Student: What are the two sequences?

Tutor: The target is an X-X-X-Leu-X-X-Gly heptad repeat-containing protein from Jiangella, or possibly one domain of it.

Target: MRPRVFALAAALVLLAGCSSEESAETQWADGVCSAWNELSSDLRGVTDGLNVDSLSPEALDQLSSEITDRVDAVQASAENLAEAIADTPEGADQAIENAQQELGDEADDVRAGLDATGQAVQSLSGATTGQDITSALSDAQAALTQTGQALGTLGDTVAGYLSAADDTLRQAFDDAQSCQQTRTGGTSS

Starting minibinder: DREEDIREILKIVRKLIEYVDELAETSGDDALEIIKEAAKLLVLAEKLAEFMLIIERIEKKFRRR

Co-folded model of the target and the binder:
């Protein structure tokens, strides 16, 4: 038991056995899931408060600017997720090192897809013909498909660690509160 | 909630399609700039719909554990 000093039968505060001295692996897993949750929140937030009451040039410009700012937040959250994945504890178990490499590769795929989407949107700024616009939309759709597949793979991988066969990997993700918040309904008041 | 977000995205896309159709009858440099902005919004709207569906699926997997 990681907090051995808590072999006390203080079962009345038994949940404290998890909280007084989290393993470094659990702290890493918590960082990964926390970054995933922020990425998910930023993706949901892209449409918050948007109004499409008018399609005048001014309203479209304002709407485009607002969406662009929120997509930039998504990109920043994806970079933060990659940093959290990379920040494994020293001397981590081999299963943790394998998970870091797997998640890192998948986060790189997410970032590549977001970069390709940004490049396609940028090509709209240079468009001078309807065919230029159609080509840019096709490129953006391909990049969005790539990004969505990468996001799906990354999220599936994290969720799968909750039932991993390796005890250290499974326990790290199972004990991490950020990984469990949607499973138990959360305890936020 | 996710379904409401998806419906709002589709409403935006539908409005942009109508606007692009209207602009097809408009001439001049201003029409091209409006078409470019509408195209950017279409790309973003489709991206959001795809991402929201993926996130909903993954959150369901977290709950199944």
């Amino acid at each position: 038991m990681r907090p051995r000093v808590f072999a006390l039968a203080a079962a009345l505060v038994l949940l404290a056995g998890c909280s007084s001295e989290e393993s470094a692996e659990t702290q890493w897993a918590d960082g990964v899931c926390s970054a995933w949750n922020e990425l998910s929140s930023d993706l949901r937030g892209v449409t918050d408060g948007l109004n499409v009451d008018s399609l005048s040039p001014e309203a479209l410009d304002q709407l485009s600017s607002e969406i662009t700012d929120r997509v930039d937040a998504v990109q920043a959250s994806a970079e933060n997720l990659a940093e959290a994945i990379a920040d494994t504890p020293e001397g981590a178990d081999q299963a943790i090192e394998n998970a870091q490499q797997e998640l890192g590769d998948e986060a790189d795929d997410v970032r590549a897809g977001l970069d390709a989407t940004g490049q396609a949107v940028q090509s709209l700024s240079g468009a001078t013909t309807g065919q230029d616009i159609t080509s840019a939309l096709s490129d953006a759709q391909a990049a969005l498909t790539q990004t969505g597949q990468a996001l799906g793979t990354l999220g599936d991988t994290v969720a799968g660690y909750l039932s991993a066969a390796d005890d250290t990997l499974r326990q790290a993700f199972d004990d991490a509160q950020s990984c469990q918040q949607t499973r138990t309904g959360g305890t936020s008041s | 909630d996710r379904e409401e977000d998806i419906r709002e995205i589709l409403k935006i896309v539908r409005k942009l399609i109508e606007y692009v159709d209207e602009l097809a009858e408009t001439s001049g440099d201003d029409a091209l700039e409006i078409i470019k902005e509408a195209a950017k919004l279409l790309v973003l709207a489709e991206k959001l719909a795809e991402f929201m569906l993926i996130i909903e699926r993954i959150e369901k997997k977290f709950r199944r554990r």

Student: Where is the site?

Tutor: It spans several target helices and neighboring loops. It includes hydrophobic residues such as W36, L43, I67, I133 and L144, and polar ones such as D61, Q141 and D156. The structures and binding effects here may be plausible, but all are computed, not measured.

Student: The first trial is K36L, in the binder's second helix. What happens?

Tutor: Computed binding goes down. The replacement trades a positive charge for a hydrophobic branch, but neither this design nor the start has a reliable placement on the target, so contacts cannot explain it.

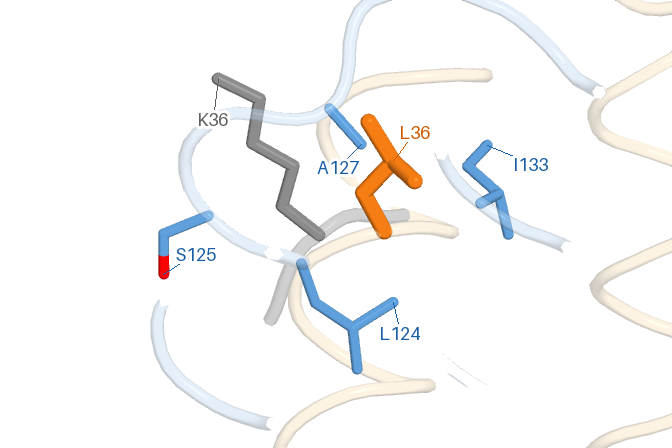
K36L near target L124, S125, A127 and I133, with the old side chain gray, the new one orange and target residues blue. Only one of the repeated predictions is pictured each time, with dashes for its possible hydrogen bonds; a bond that most other predictions lack is treated as absent in the text.

Student: What about K40H/E50A, in the same helix?

Tutor: The pair is expected to hurt. Two long, charged side chains become shorter ones, and the binder's position remains uncertain.

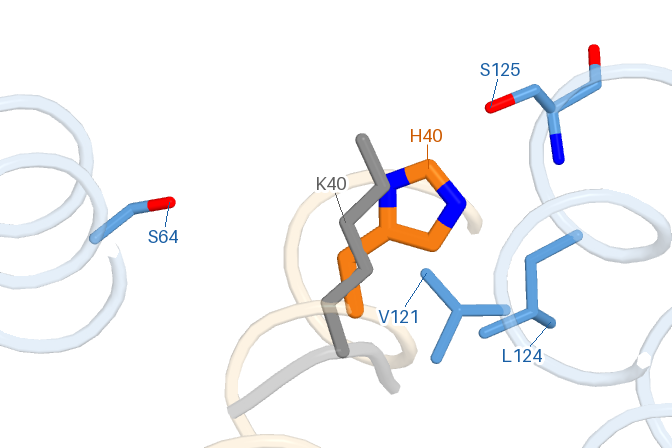
K40H near target S64, V121, L124 and S125.

Student: And R57K/R65Q, in the second helix and at the binder's tail end?

Tutor: Computed binding falls. Position 57 keeps its charge and position 65 loses it, but there is no dependable model of what either touches.

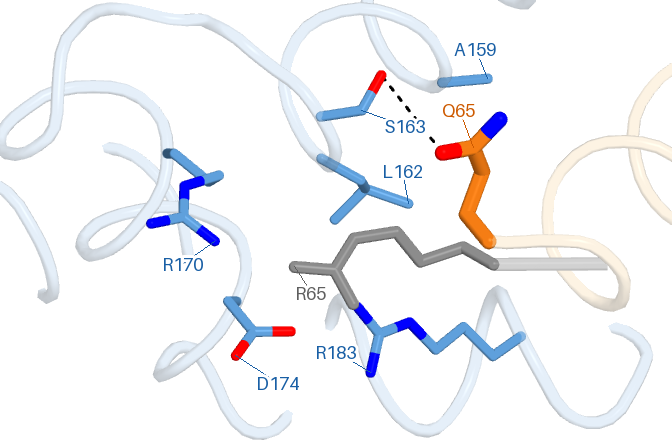
R65Q near target L162, R170, D174 and R183.

Student: How does Y19I/K36E/I54T fare?

Tutor: It is expected to hurt. The first helix loses an aromatic ring, while the second reverses a charge and gains a hydroxyl. The placement is still unresolved, and no single replacement can be blamed.

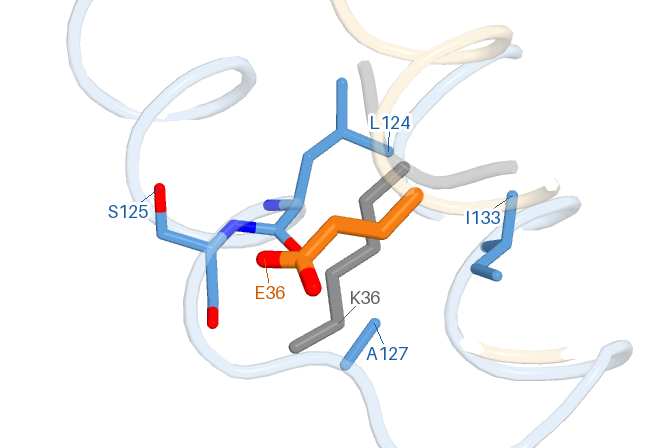
K36E near target L124, S125, A127 and I133.

Student: What does I55Y do in the second helix?

Tutor: Computed binding goes down. Tyrosine is bulkier and more polar than isoleucine, though without a trustworthy complex I cannot say which property matters.

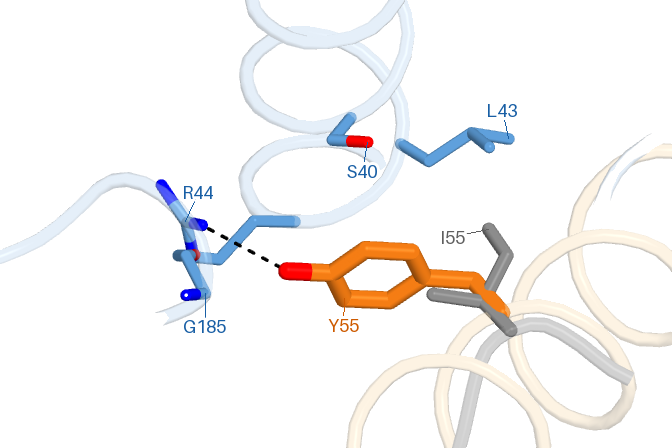
I55Y near target S40, L43 and R44.

Student: And F51L, one turn earlier?

Tutor: Computed binding is essentially unchanged. Both side chains are hydrophobic, and neither gives a clear placement. The start remains the best design so far.

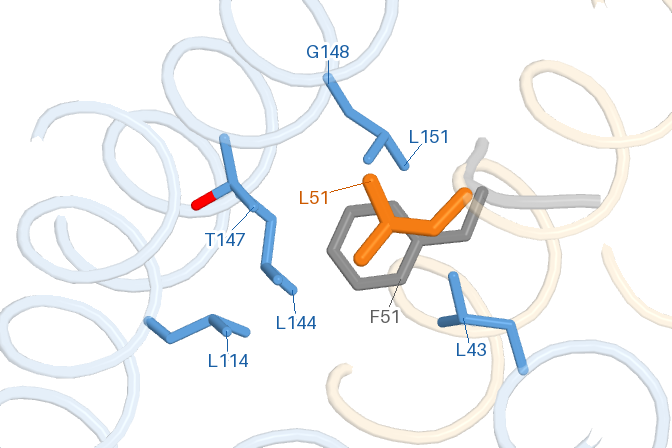
F51L near target L43, L114, T147 and L151.

Student: What comes of D21K/E37K, one in each helix?

Tutor: Computed binding goes up, and both replacements are kept. The binder now has a well-defined position. Its K21 lies against target T134 and L137 and hydrogen-bonds to Q141. Its K37 rests on target P57 and L60 and forms a salt bridge with D61.

Lysine offers a carbon chain for packing and a charged tip for polar partners. The target is also acidic overall, so turning two acids into bases may ease repulsion. The credit belongs to the pair.

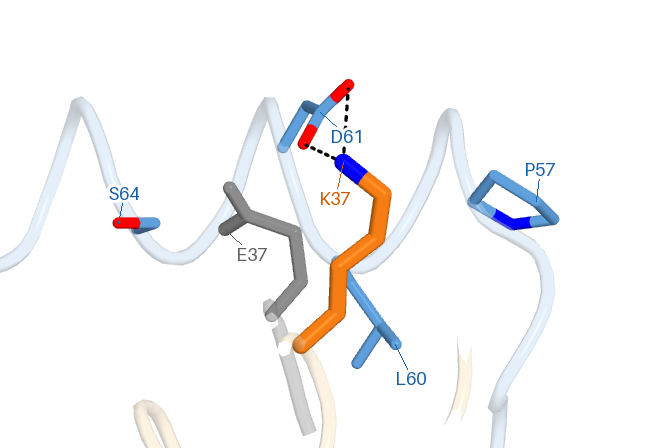
E37K near target P57, L60, D61 and S64.

Student: What about I58F, late in the second helix?

Tutor: It is expected to help, and it joins the best design so far. Isoleucine touches target W36, G152, G155 and D156. Phenylalanine keeps W36 and G155 and exchanges the others for V158 and A159. Glycine and alanine leave room on a helix surface, which the broad ring probably fills better.

Elsewhere, binder I17, I34 and L44 gain contacts with target Q141, L60 and V71, respectively. Binder K40 loses a hydrogen bond to target S64, and binder E56 a salt bridge with target R44.

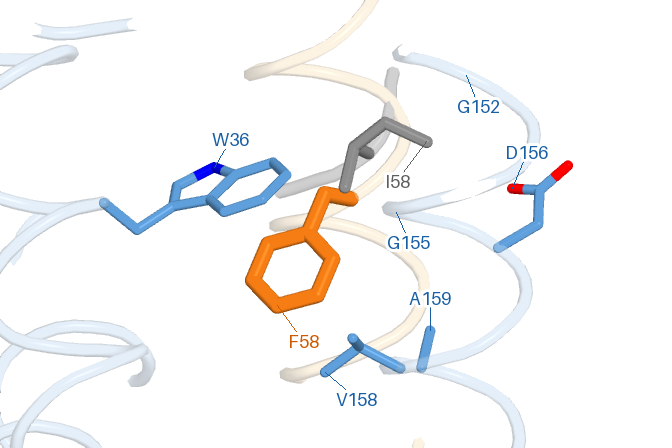
I58F near target W36, G155, V158 and A159.

Student: How about L32I/I34V/I35F, at the start of that helix?

Tutor: Computed binding drops. Binder position 32 keeps target T129 and I133, swapping G130 for T128. The shorter V34 no longer holds target L60, and F35 only grazes target I133, where isoleucine sits snugly. All three remain hydrophobic, which suggests that shape matters here, though their effects cannot be separated.

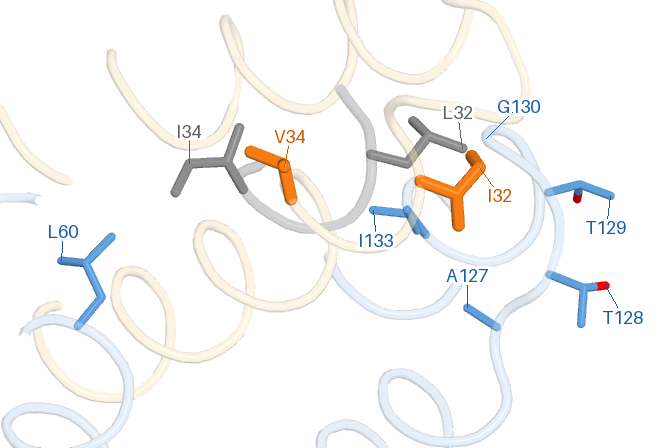
L32I and I34V near target L60, T128, T129 and I133.

Student: What does I9K do in the first helix?

Tutor: Computed binding goes down sharply, and the binder loses its clear placement. Binder I9 has no consistent target contact at this stage, so lost contacts do not explain it. Perhaps lysine disturbs the binder's own packing or puts a charge beside a hydrophobic surface.

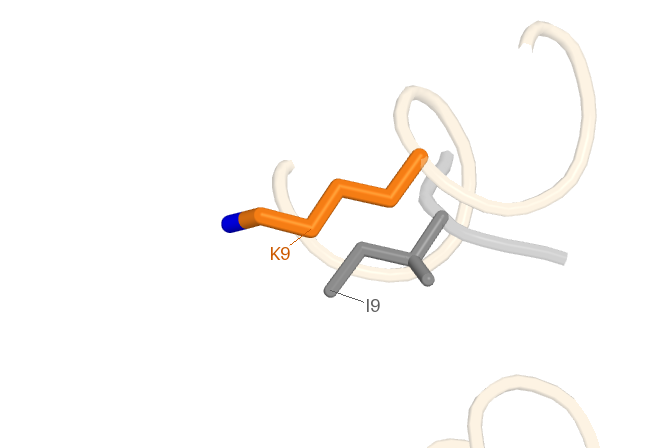
I9K, with no target residue close enough to be drawn.

Student: And K21Y/R65E?

Tutor: It is expected to hurt badly, and again the placement becomes uncertain. Binder K21 packs against target T134, L137 and S138 and hydrogen-bonds to S138 and Q141, while binder R65 only brushes target L162 and R183. A rigid ring may be unable to stand in for that lysine, but the pair also makes the binder more negative, so either could contribute.

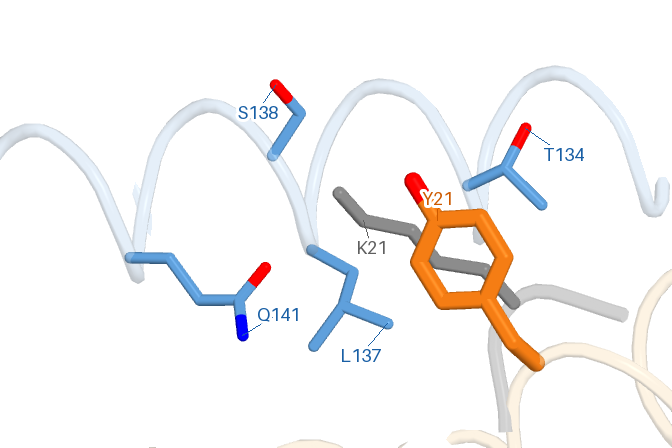
K21Y near target T134, L137, S138 and Q141.

Student: What follows from E59V, late in the second helix?

Tutor: Computed binding declines. Glutamate lies against target W36, whereas valine just skims target G185. Binder F58 gains target T182, but binder L44 loses target V71. Valine may be too short for this position, and it is also less favorable in a helix.

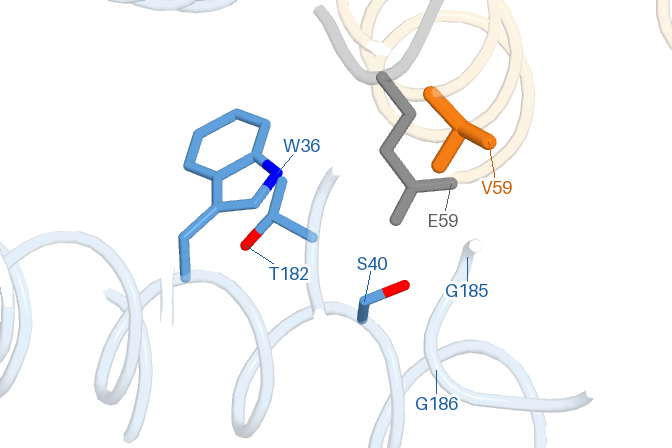
E59V near target W36, S40 and G185.

Student: What about A39G/V43I/A45M, in the middle of that helix?

Tutor: The combination is expected to help and is carried forward. Glycine gives up most of alanine's contact with target L124 and L137. Binder I43 keeps valine's contact with target A140 and adds L137. Binder M45 lightly touches target I67, where alanine has no steady partner.

Binder L41 also gains target I67, while binder I34 and K37 lose their packing around target L60. The longer hydrophobic side chains may fill the interface better, but none is tested alone.

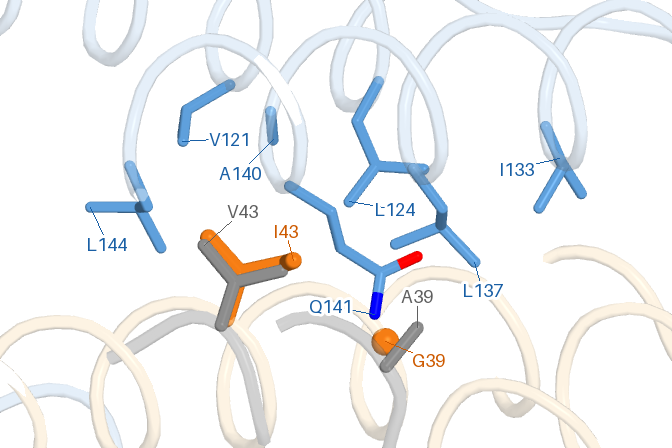
V43I and A39G near target L124, L137 and A140.

Student: And L16K, in the first helix?

Tutor: Computed binding goes up, so this becomes the best design so far. Leucine has no lasting target contact. Lysine lies along target V52 and L55 and hydrogen-bonds to the backbone of V52, probably using its length to reach that loop.

Binder I9, I12 and M45 gain contacts with target T47, V52 and L50, respectively, although binder E59 loses a salt bridge with target R44.

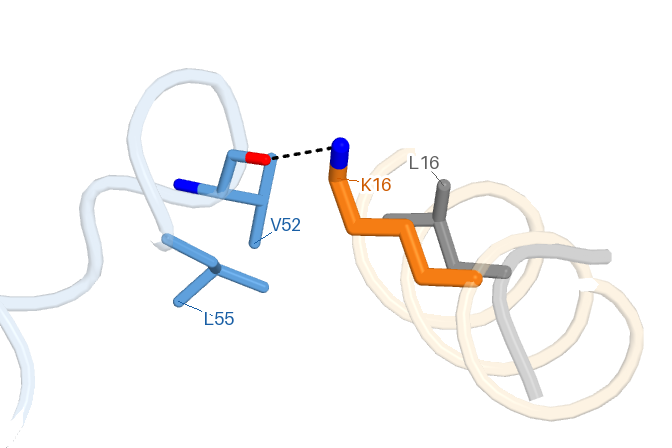
L16K near target V52 and L55.

Student: How does L41F/K61L, in the second helix, turn out?

Tutor: Computed binding falls steeply. Binder L41 fits against target L63, S64 and I67, and phenylalanine loses S64. Binder K61 forms a salt bridge with target D156 and touches A159. Leucine there contacts target V158, A159 and L162 but cannot pair with the acid.

Binder I9, I12 and L48 also lose contacts. The missing salt bridge, a ring that shifts the fit, or both could be responsible.

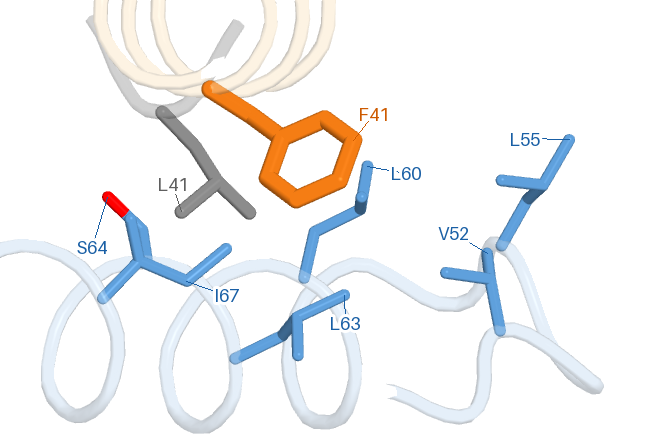
L41F near target L63, S64 and I67.

Student: What about R65N, at the tail?

Tutor: Computed binding holds about level, and the replacement is not kept. Here arginine packs against target L162, hydrogen-bonds to its backbone and forms a salt bridge with D174, but it also sits near the positive R170 and R183. Asparagine keeps the L162 packing and uses its own backbone to hydrogen-bond to target R183. Lost attraction and relieved repulsion may roughly cancel.

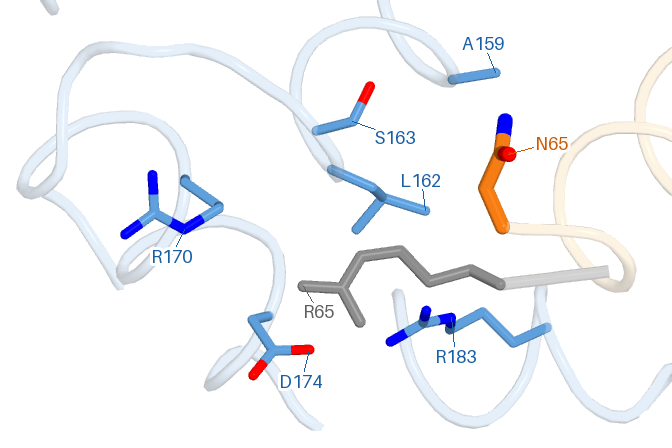
R65N near target L162, R170, D174 and R183.

Student: And L44D/E50Q, in the second helix?

Tutor: The pair is expected to help, and it is kept. Binder E50 touches target G148, whereas Q50 packs against target L144 and hydrogen-bonds to its backbone. Glutamine's amide can donate that bond, which charged glutamate cannot.

Binder D44 touches target I67 and V71, just as leucine does. That is an unusual setting for an acid, and the contacts show no benefit from it. Binder K61 and F62 also lose some packing. Q50 offers the easier explanation, but neither replacement is isolated.

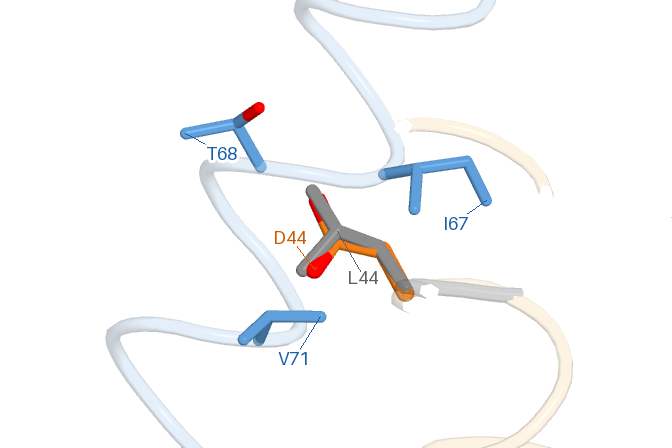
L44D near target I67, T68 and V71.

Student: Which design is best overall?

Tutor: The one carrying L16K/D21K/E37K/A39G/V43I/L44D/A45M/E50Q/I58F. Its computed binding is far above the start's, and its predicted interface is confident.

Final design: DREEDIREILKIVRKKIEYVKELAETSGDDALEIIKKAGKLLIDMEKLAQFMLIIERFEKKFRRR

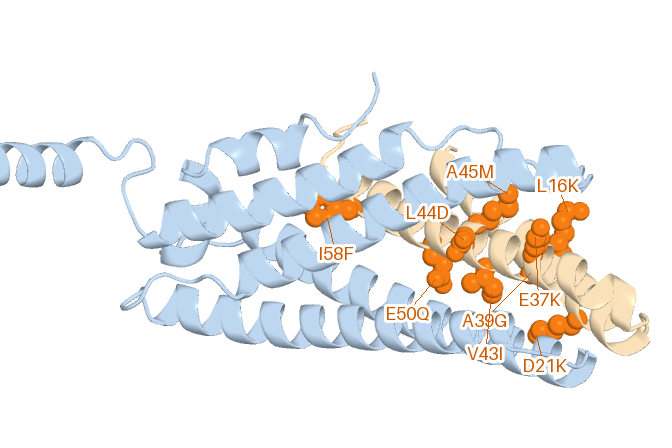
The whole final complex, with the target pale blue, the binder pale orange and side chains that differ from the start as orange spheres.

Student: So what does this target want from a binder?

Tutor: The predictions favor a long hydrophobic face on the second helix. Binder L32 and I35 cover target I133, and binder I43 meets target L137 and A140. Binder L41, M45 and L48 surround target I67, while binder F51, M52 and I55 gather around target L43. An aromatic ring at binder position 58 suits the space by target W36 and G155.

Around that face, they favor long polar side chains: binder K16 at the target's V52 loop, binder K21 at target S138 and Q141, binder Q50 at the target's L144 backbone, binder E59 at target S40, and binder K61 at target D156. Of these, only positions 16 and 59 are tested alone. The tail tolerates arginine or asparagine.

The predictions argue against lysine at binder position 9 and valine at 59. Rings at 21, 35 and 41 and leucine at 61 also deserve caution, though each appears only alongside other replacements. Added hydrophobic bulk is expected to help where the target has room for it and the polar partners are preserved.